A serine at the very end of the target chain was the most distinctive residue of the modelled site, where it met both CDR1 and CDR3 of a nanobody (VHH). The target was a TerD domain-containing protein, and the site consisted mostly of loops.

Target sequence: MGVTLAKGGNVSLSKAAPNLTQVLVGLGWDARSTTGAPFDLDASALVCSSGRVLGDEWFVFYNQLKSPDGSIEHTGDNLTGEGDGDDESLLVDLSKVPAHCDKIVFPVSIHMADERGQTFGQVSNAFIRVVNQADGQELARYDLSEDASTETAMIFGELYRYQGEWKFRAVGQGYASGLRGIALDFGVNVS

Starting nanobody: EVQLLESGGGEVQPGGSLRLSCAASGGSFKIHRMSWYRQAPGKQREWVSTIRTGGSTEYAESVKGRFTISRDNAKNTLYLQMSSLRAEDTAVYYCAKDNSFAKYGYDRPDNYDYWGQGTLVTVKP

Predicted complex (target, then binder):
């Protein structure tokens, strides 16, 4: 039985699914309603301890599809947008995530947004969900309803450790600085 | 300061081989797409080859089957193995490191934020 969260809300995944090890983080959006240049949205993951990535190789995105230990894998989906379901997904093996990682953050960003005059204000039906890979059960969902007319990237949600459990938090925080700005804030060396 | 330092250039006979290296320092390497470009005397700089972080490669038509691009992320080094060299391969060869957020356009020099000073390859007539 899944939980639909409001912004800032959270839920224990470990309590909802005892013995949870493998989740699918599904992200979706509708950005085909505009005229002009096509939207090219990408989902990413930042694997963190105390607000910083564990290292540059722990930034999983379109140019780095797997974490070093294989605990995070981007499916490699493109912008085809056939989606009634998830547009992109990341596979997370919680049992492989390093013990010192306290948080995994999931931004979505618009590629070349500034050059194309695109923002999340032109994106609708955005969501993030967490699915137990073992049985296909959706454990958590957040449907973004944010006014993001100036933002070109947005952190949709995060997985985090709390008191020995894995939890999911709905975030919905936008960035005008794009994926580069998010990566810098989390300590990725983008030089 | 990001630095890219090419080496391995020199003179070679037609049909010969050379291996170019590009040592990167002062920034990240692993999350960047890397390319080789070349510039013959009196010509515009032209794209030669690209390698992505995951190892996929692209080659200009003029070098396919003769050149092999590779990278060693542990050593922060990009390579170009050149074989069956021809007089028209004579050029200064440049290593280029892209903006870590470039996704397409591997053959567009505008997408590369950092460039080496080049290494000369001369294929004797």
């Amino acid at each position: 039985m899944g939980v639909t969260l409001a912004k800032g809300g959270n839920v224990s995944l470990s309590k909802a699914a005892p013995n949870l090890t493998q989740v699918l983080v599904g992200l979706g959006w509708d950005a085909r309603s505009t005229t002009g240049a096509p939207f090219d949205l990408d989902a990413s993951a930042l694997v963190c301890s105390s607000g910083r990535v564990l290292g540059d190789e722990w930034f999983v995105f379109y140019n780095q599809l797997k974490s070093p230990d294989g605990s995070i894998e981007h499916t490699g989906d493109n912008l085809t947008g056939e989606g009634d379901g998830d547009d992109e997904s990341l596979l997370v093996d919680l049992s492989k995530v390093p013990a010192h990682c306290d948080k995994i953050v999931f931004p979505v960003s618009i590629h070349m947004a500034d050059e194309r005059g695109q923002t999340f204000g032109q994106v609708s039906n955005a969501f993030i969900r967490v699915v137990n890979q073992a049985d296909g059960q959706e454990l958590a969902r957040y449907d973004l309803s944010e006014d993001a007319s100036t933002e070109t990237a947005m952190i949709f949600g995060e997985l985090y450790r709390y008191q020995g459990e894995w939890k999911f938090r709905a975030v919905g925080q936008g960035y005008a600085s794009g994926l580069r700005g998010i990566a810098l804030d989390f300590g990725v060396n983008v030089s | 300061e990001v630095q890219l330092l090419e080496s391995g250039g020199g003179e070679v006979q037609p049909g010969g081989s050379l291996r170019l290296s590009c040592a990167a320092s002062g920034g990240s390497f692993k999350i960047h797409r890397m390319s080789w470009y070349r510039q013959a005397p009196g010509k515009q700089r032209e794209w030669v080859s690209t390698i992505r972080t995951g190892g996929s490669t692209e080659y200009a038509e003029s070098v396919k089957g003769r050149f092999t691009i590779s990278r060693d992320n542990a050593k922060n080094t990009l390579y170009l193995q050149m074989s069956s060299l021809r007089a028209e391969d004579t050029a200064v060869y440049y290593c280029a490191k892209d903006n870590s957020f470039a996704k397409y356009g591997y053959d567009r020099p505008d997408n590369y934020d950092y460039w080496g000073q080049g290494t000369l390859v001369t294929v004797k007539p």

All structures and binding outcomes were computational predictions, and none was measured. Residues were numbered sequentially along each chain, not by an antibody scheme. The starting nanobody served as the first lead.

In the presence of p.Phe101Glu/p.Tyr104Arg, predicted binding appeared diminished. In the starting CDR3, Phe101 lay against target Phe59, Leu179, Arg180, Ala183 and Val190, while Tyr104 hydrogen-bonded to target Asp40 and rested on His111. The mutant could not be placed reliably. A carboxylate in that largely nonpolar pocket was a plausible cause, although the mutations were not separated.

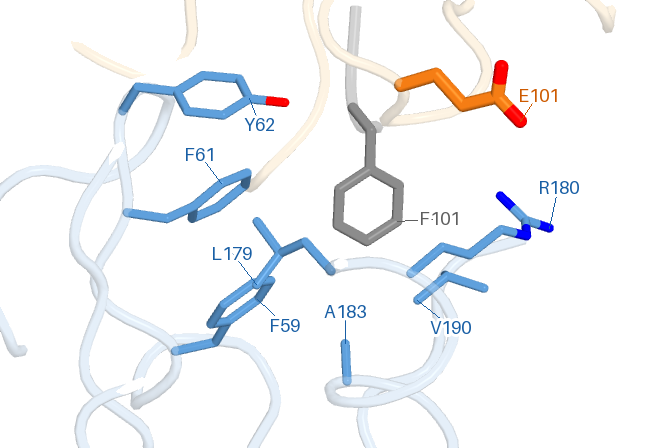
Mutation p.Phe101Glu overlaid on the earlier pose near target Phe59, Leu179 and Val190, with the old side chain gray, the new one orange and target residues blue. Only one of the repeated predictions is pictured each time, with dashes for its possible hydrogen bonds; only those that persist from model to model count as bonds in the text.

The pair p.Gly27Asp/p.Tyr114Gly was a predicted loss for binding. Gly27 in CDR1 had only grazed target Asn189 and Ser191, and Tyr114 in CDR3 had brushed Ser191. The mutant's pose was uncertain, and these marginal contacts did not explain the loss.

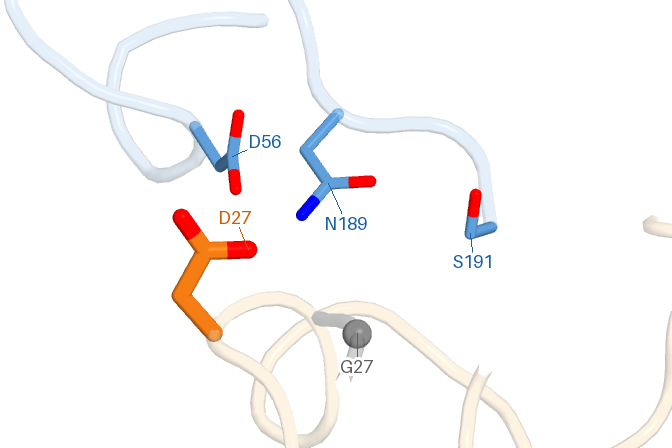
Mutation p.Gly27Asp overlaid on the earlier pose beside target Asp56, Asn189 and Ser191.

Compared with the current lead, p.Gly27Phe/p.Ser28Asn produced looser modelled binding. Binder Ser28 had leaned on target Asn189 and shared a backbone hydrogen bond with Ser191. No dependable pose emerged, possibly because larger side chains disturbed the approach of CDR1 to the target's tail.

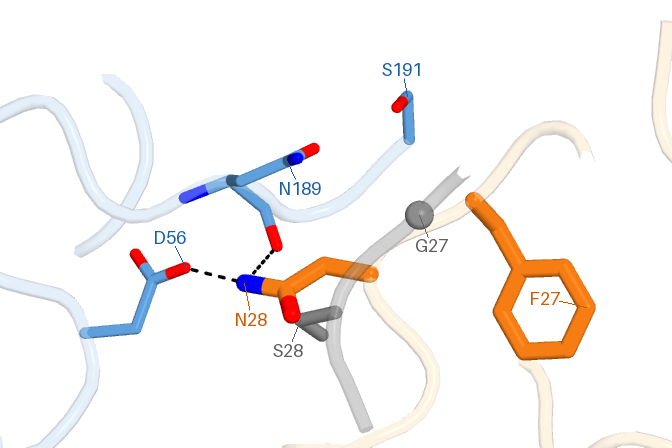
Mutations p.Gly27Phe/p.Ser28Asn with target Asp56, Asn189 and Ser191.

With p.Gly27Leu/p.Ala102Tyr, computed binding appeared reduced. Ala102 in CDR3 had hydrogen-bonded through its backbone to target Asn63, whereas Gly27 was peripheral. Added bulk at either position may have been responsible, but the model was too uncertain to tell.

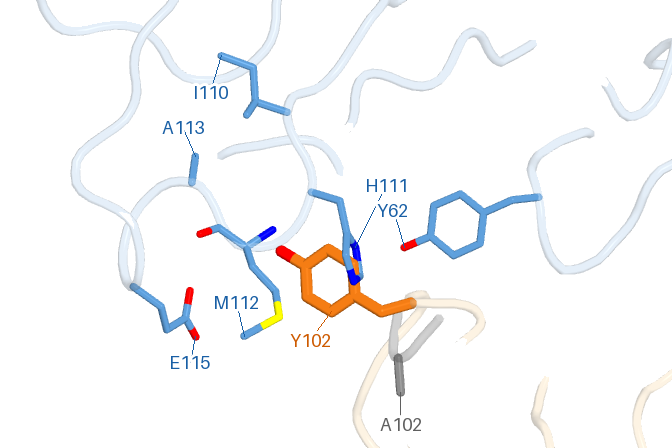
Mutation p.Ala102Tyr overlaid on the earlier pose near target Tyr62 and His111.

The single mutation p.Phe101Tyr was a loss for predicted binding. Neither the ring's packing nor its residue's backbone hydrogen bond to target Tyr62 could be confidently recovered. Tyrosine differs only by a hydroxyl, so the pocket seemed to disfavor the added polarity or length.

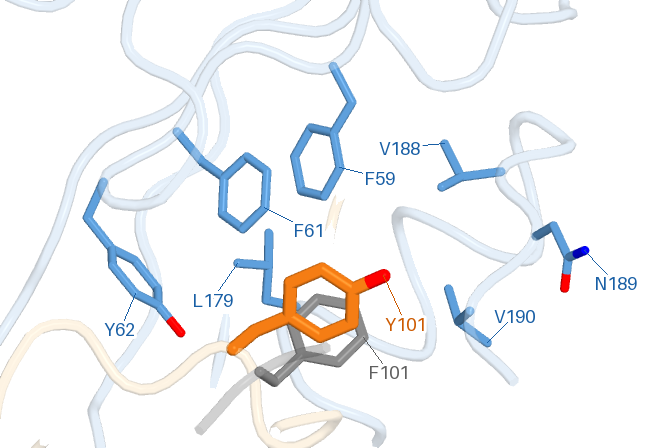
Mutation p.Phe101Tyr among target Phe59, Tyr62, Leu179 and Val190.

Relative to the current lead, still the starting nanobody, p.Lys30Arg/p.Lys103Gly gave looser predicted binding. Lys30 in CDR1 had scarcely reached target Glu57 and Gln64. Lys103 in CDR3, however, had formed salt bridges with target Asp40 and Asp42 and lain against Tyr62 and His111. Removing that side chain was the likelier cause, though it was not tested alone and the mutant had no reliable pose.

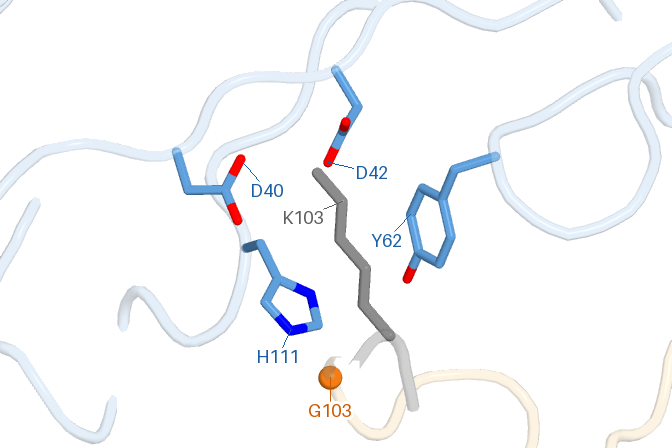
Mutation p.Lys103Gly overlaid on the earlier pose with target Asp40, Asp42, Tyr62 and His111.

In the presence of p.Asp98Arg, modelled binding appeared enhanced, and this mutant became the current lead. Neither residue at this CDR3 position touched the target consistently. Elsewhere, binder Arg33 gained a hydrogen bond to target Asn63, and Phe101 lost contact with target Ala183. Direct contacts did not explain the gain, which may have reflected loop shape or a more positive charge near an acidic site.

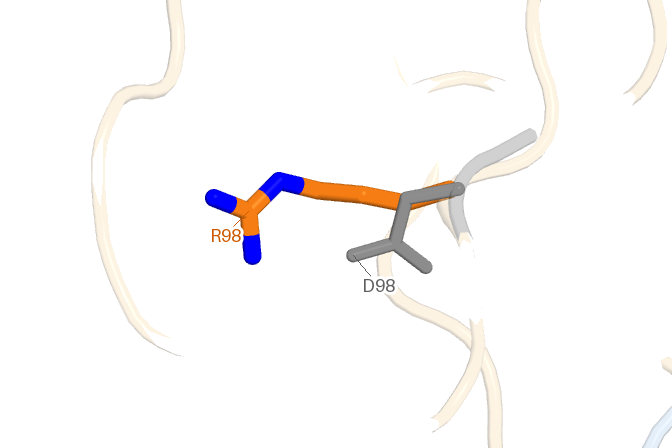
Mutation p.Asp98Arg, with no target residue near enough to be drawn.

The pair p.His32Phe/p.Tyr114Gly was a large predicted loss for binding. In the current lead, His32 in CDR1 hydrogen-bonded to the backbone of target Val190, and Tyr114 rested on target Ser191. The mutant could not be positioned with confidence. Phenylalanine cannot make that hydrogen bond and glycine has no side chain, so both mutations may have contributed.

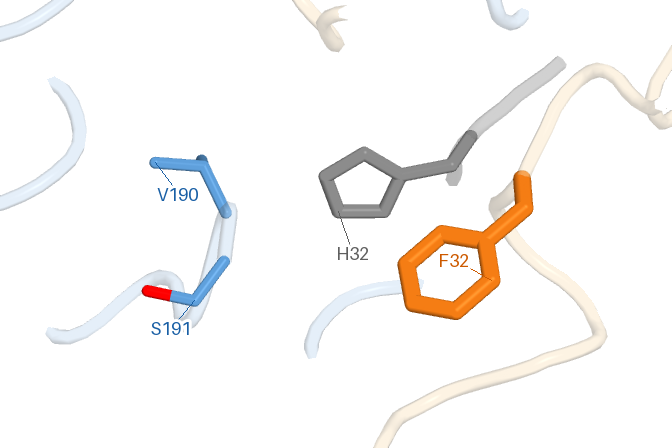
Mutation p.His32Phe beside target Val190 and Ser191.

Compared with the current lead, p.Phe101Leu produced roughly equivalent computed binding and was not retained. Leucine kept the backbone hydrogen bond to target Tyr62 and the contact with Arg180, but not the packing against Phe59, Leu179 and Val190. Binder His32 gained contact with target Ser191. Together with the glutamate and tyrosine mutants, this suggested that nonpolar character mattered more here than an aromatic ring.

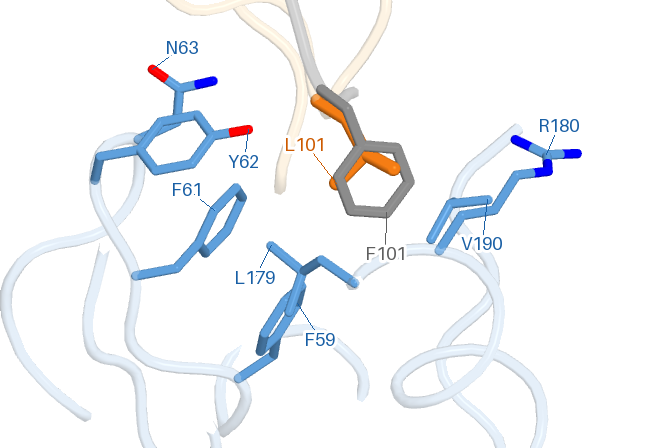
Mutation p.Phe101Leu with target Phe59, Tyr62, Leu179 and Arg180.

With p.Ser100Leu, predicted binding appeared greatly enhanced, and the mutation was carried forward. Ser100 in CDR3 had hydrogen-bonded to the backbone of target Val190. Leucine instead nestled against target Phe61 and Val190 while keeping the backbone hydrogen bond to Asn63, and binder Ile31 gained contact with target Glu57. Covering this hydrophobic patch probably outweighed the lost polar bond.

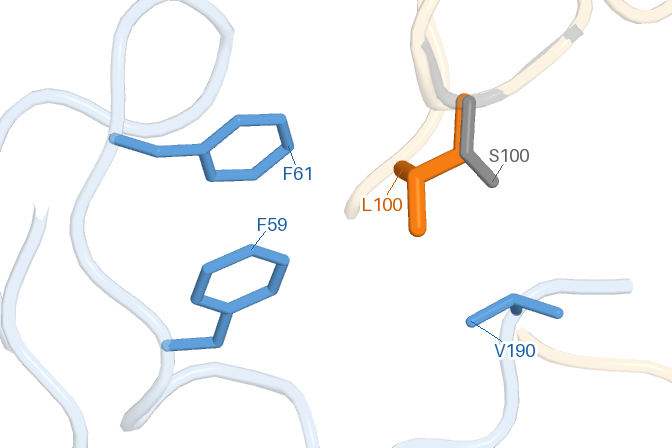
Mutation p.Ser100Leu beside target Phe59, Phe61 and Val190.

The CDR1 pair p.Ile31Asn/p.Arg33Glu was a gain for modelled binding and entered the current lead. Ile31 had lain against target Asp56 and Glu57, whereas asparagine kept the Asp56 contact and hydrogen-bonded to the backbone of Asn189. Arg33 had packed against and hydrogen-bonded to target Asn63, which glutamate hardly reached. The new bond may have outweighed those losses, but neither mutation was isolated.

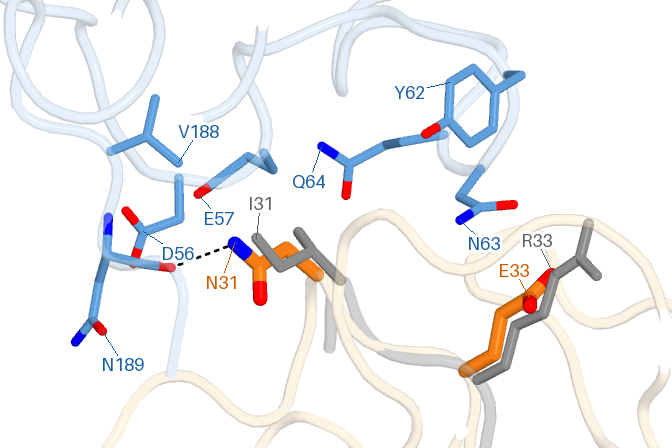
Mutations p.Ile31Asn/p.Arg33Glu with target Asp56, Glu57, Asn63 and Asn189.

Set against the current lead, p.Ser28Thr produced looser predicted binding. Threonine preserved the contacts with target Asn189 and Ser191 but lacked the hydrogen bond that serine now made to Asp56. The bonds from binder Asn31 to target Asn189 and from binder Tyr104 to target Asp40 also disappeared. The extra methyl group may have upset a closely fitted polar network.

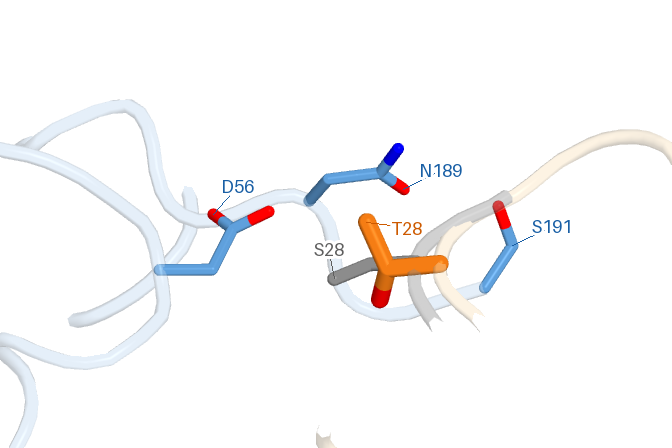
Mutation p.Ser28Thr near target Asp56, Asn189 and Ser191.

In the presence of p.Thr53Tyr, computed binding appeared diminished. Thr53 in CDR2 had hydrogen-bonded to the backbone of target Asn63. Tyrosine lay against Gln64 instead, and binder Tyr114 lost its packing against target Ser191. The long side chain apparently could not place its hydroxyl where threonine had.

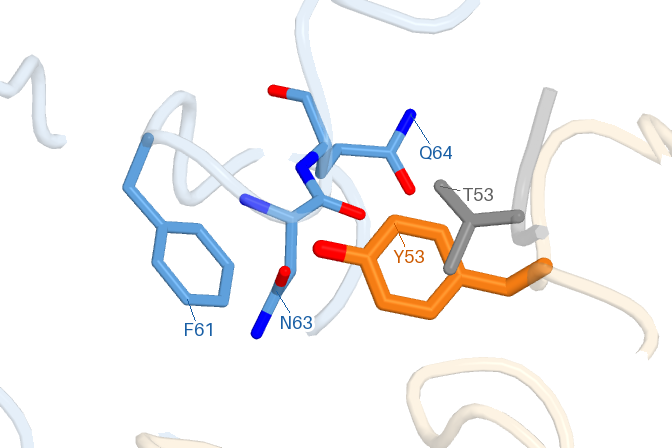
Mutation p.Thr53Tyr with target Phe61, Asn63 and Gln64.

The pair p.Glu33Ile/p.Tyr104His was a predicted gain for binding and was kept. Isoleucine settled against target Asn63, which glutamate had only skimmed. Histidine gave up the tyrosine's hydrogen bond to target Asp40 and lightly touched Asp77 and Leu79. Better packing or the removal of a negative charge may have helped, although the credit could not be assigned to either mutation.

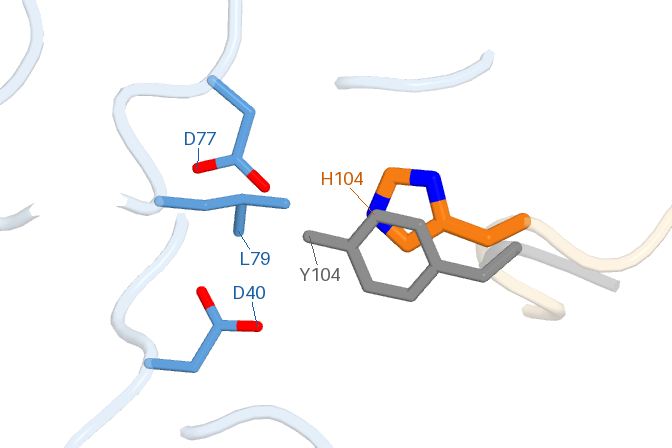
Mutation p.Tyr104His near target Asp40, Asp77 and Leu79.

Compared with the current lead, p.Ser28Gly/p.Leu100Gly produced far looser modelled binding. It removed both the hydroxyl that had bonded to target Asp56 and the side chain that had covered target Phe61 and Val190. No trustworthy pose remained, and added flexibility in both loops may have compounded these losses.

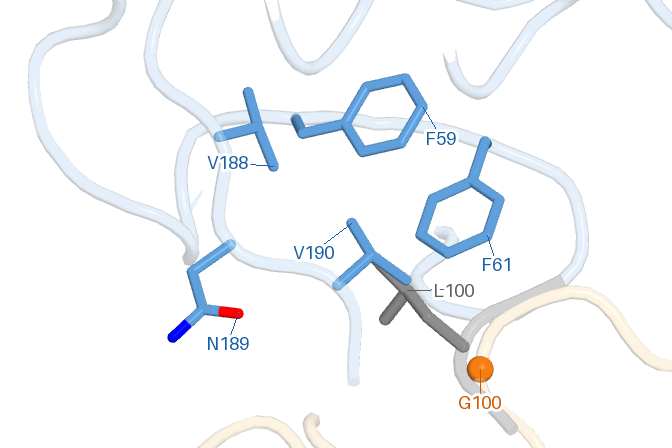
Mutation p.Leu100Gly with target Phe59, Phe61 and Val190.

The best design overall carried p.Ile31Asn/p.Arg33Ile/p.Asp98Arg/p.Ser100Leu/p.Tyr104His and was predicted to bind far better than the starting nanobody.

Final sequence: EVQLLESGGGEVQPGGSLRLSCAASGGSFKNHIMSWYRQAPGKQREWVSTIRTGGSTEYAESVKGRFTISRDNAKNTLYLQMSSLRAEDTAVYYCAKRNLFAKHGYDRPDNYDYWGQGTLVTVKP

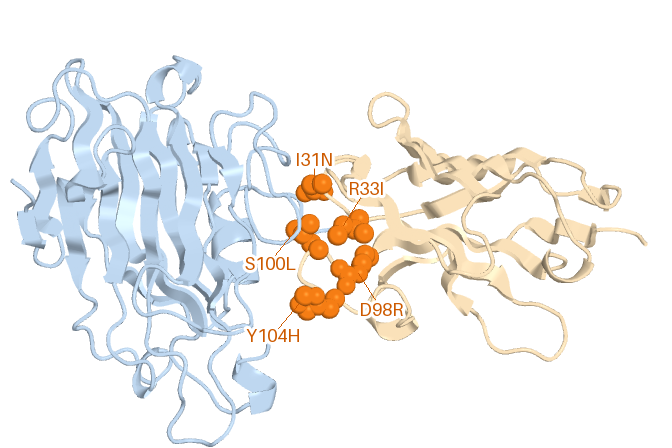
The final complex, with the target pale blue, the binder pale orange and side chains that differ from the start as orange spheres.

Overall, the predictions favored a binder with a nonpolar CDR3 core: Leu100 against target Phe61 and Val190, and phenylalanine or leucine at position 101. The backbone of binder residues 100 to 102 bonded to target Tyr62 and Asn63, while positively charged Lys103 paired with target Asp40, Asp42 and Asp77. Around this core, the models favored compact hydrogen-bonding side chains, with Ser28 facing target Asp56, and Asn31, His32 and Thr53 engaging the target backbone at Asn189, Val190 and Asn63, respectively. Binder Lys97 and Tyr114 held the target's terminal serine, and Lys30 paired with target Glu57. Arg98 was preferred without a steady contact, and Ile33 and His104 were supported only as a pair. The predictions argued against polar groups at binder position 101 and larger residues at 28 or 53. On the weaker evidence of double mutants, they also disfavored replacing Gly27 or His32, enlarging Ala102, and trimming positions 28, 100, 103 or 114 to glycine.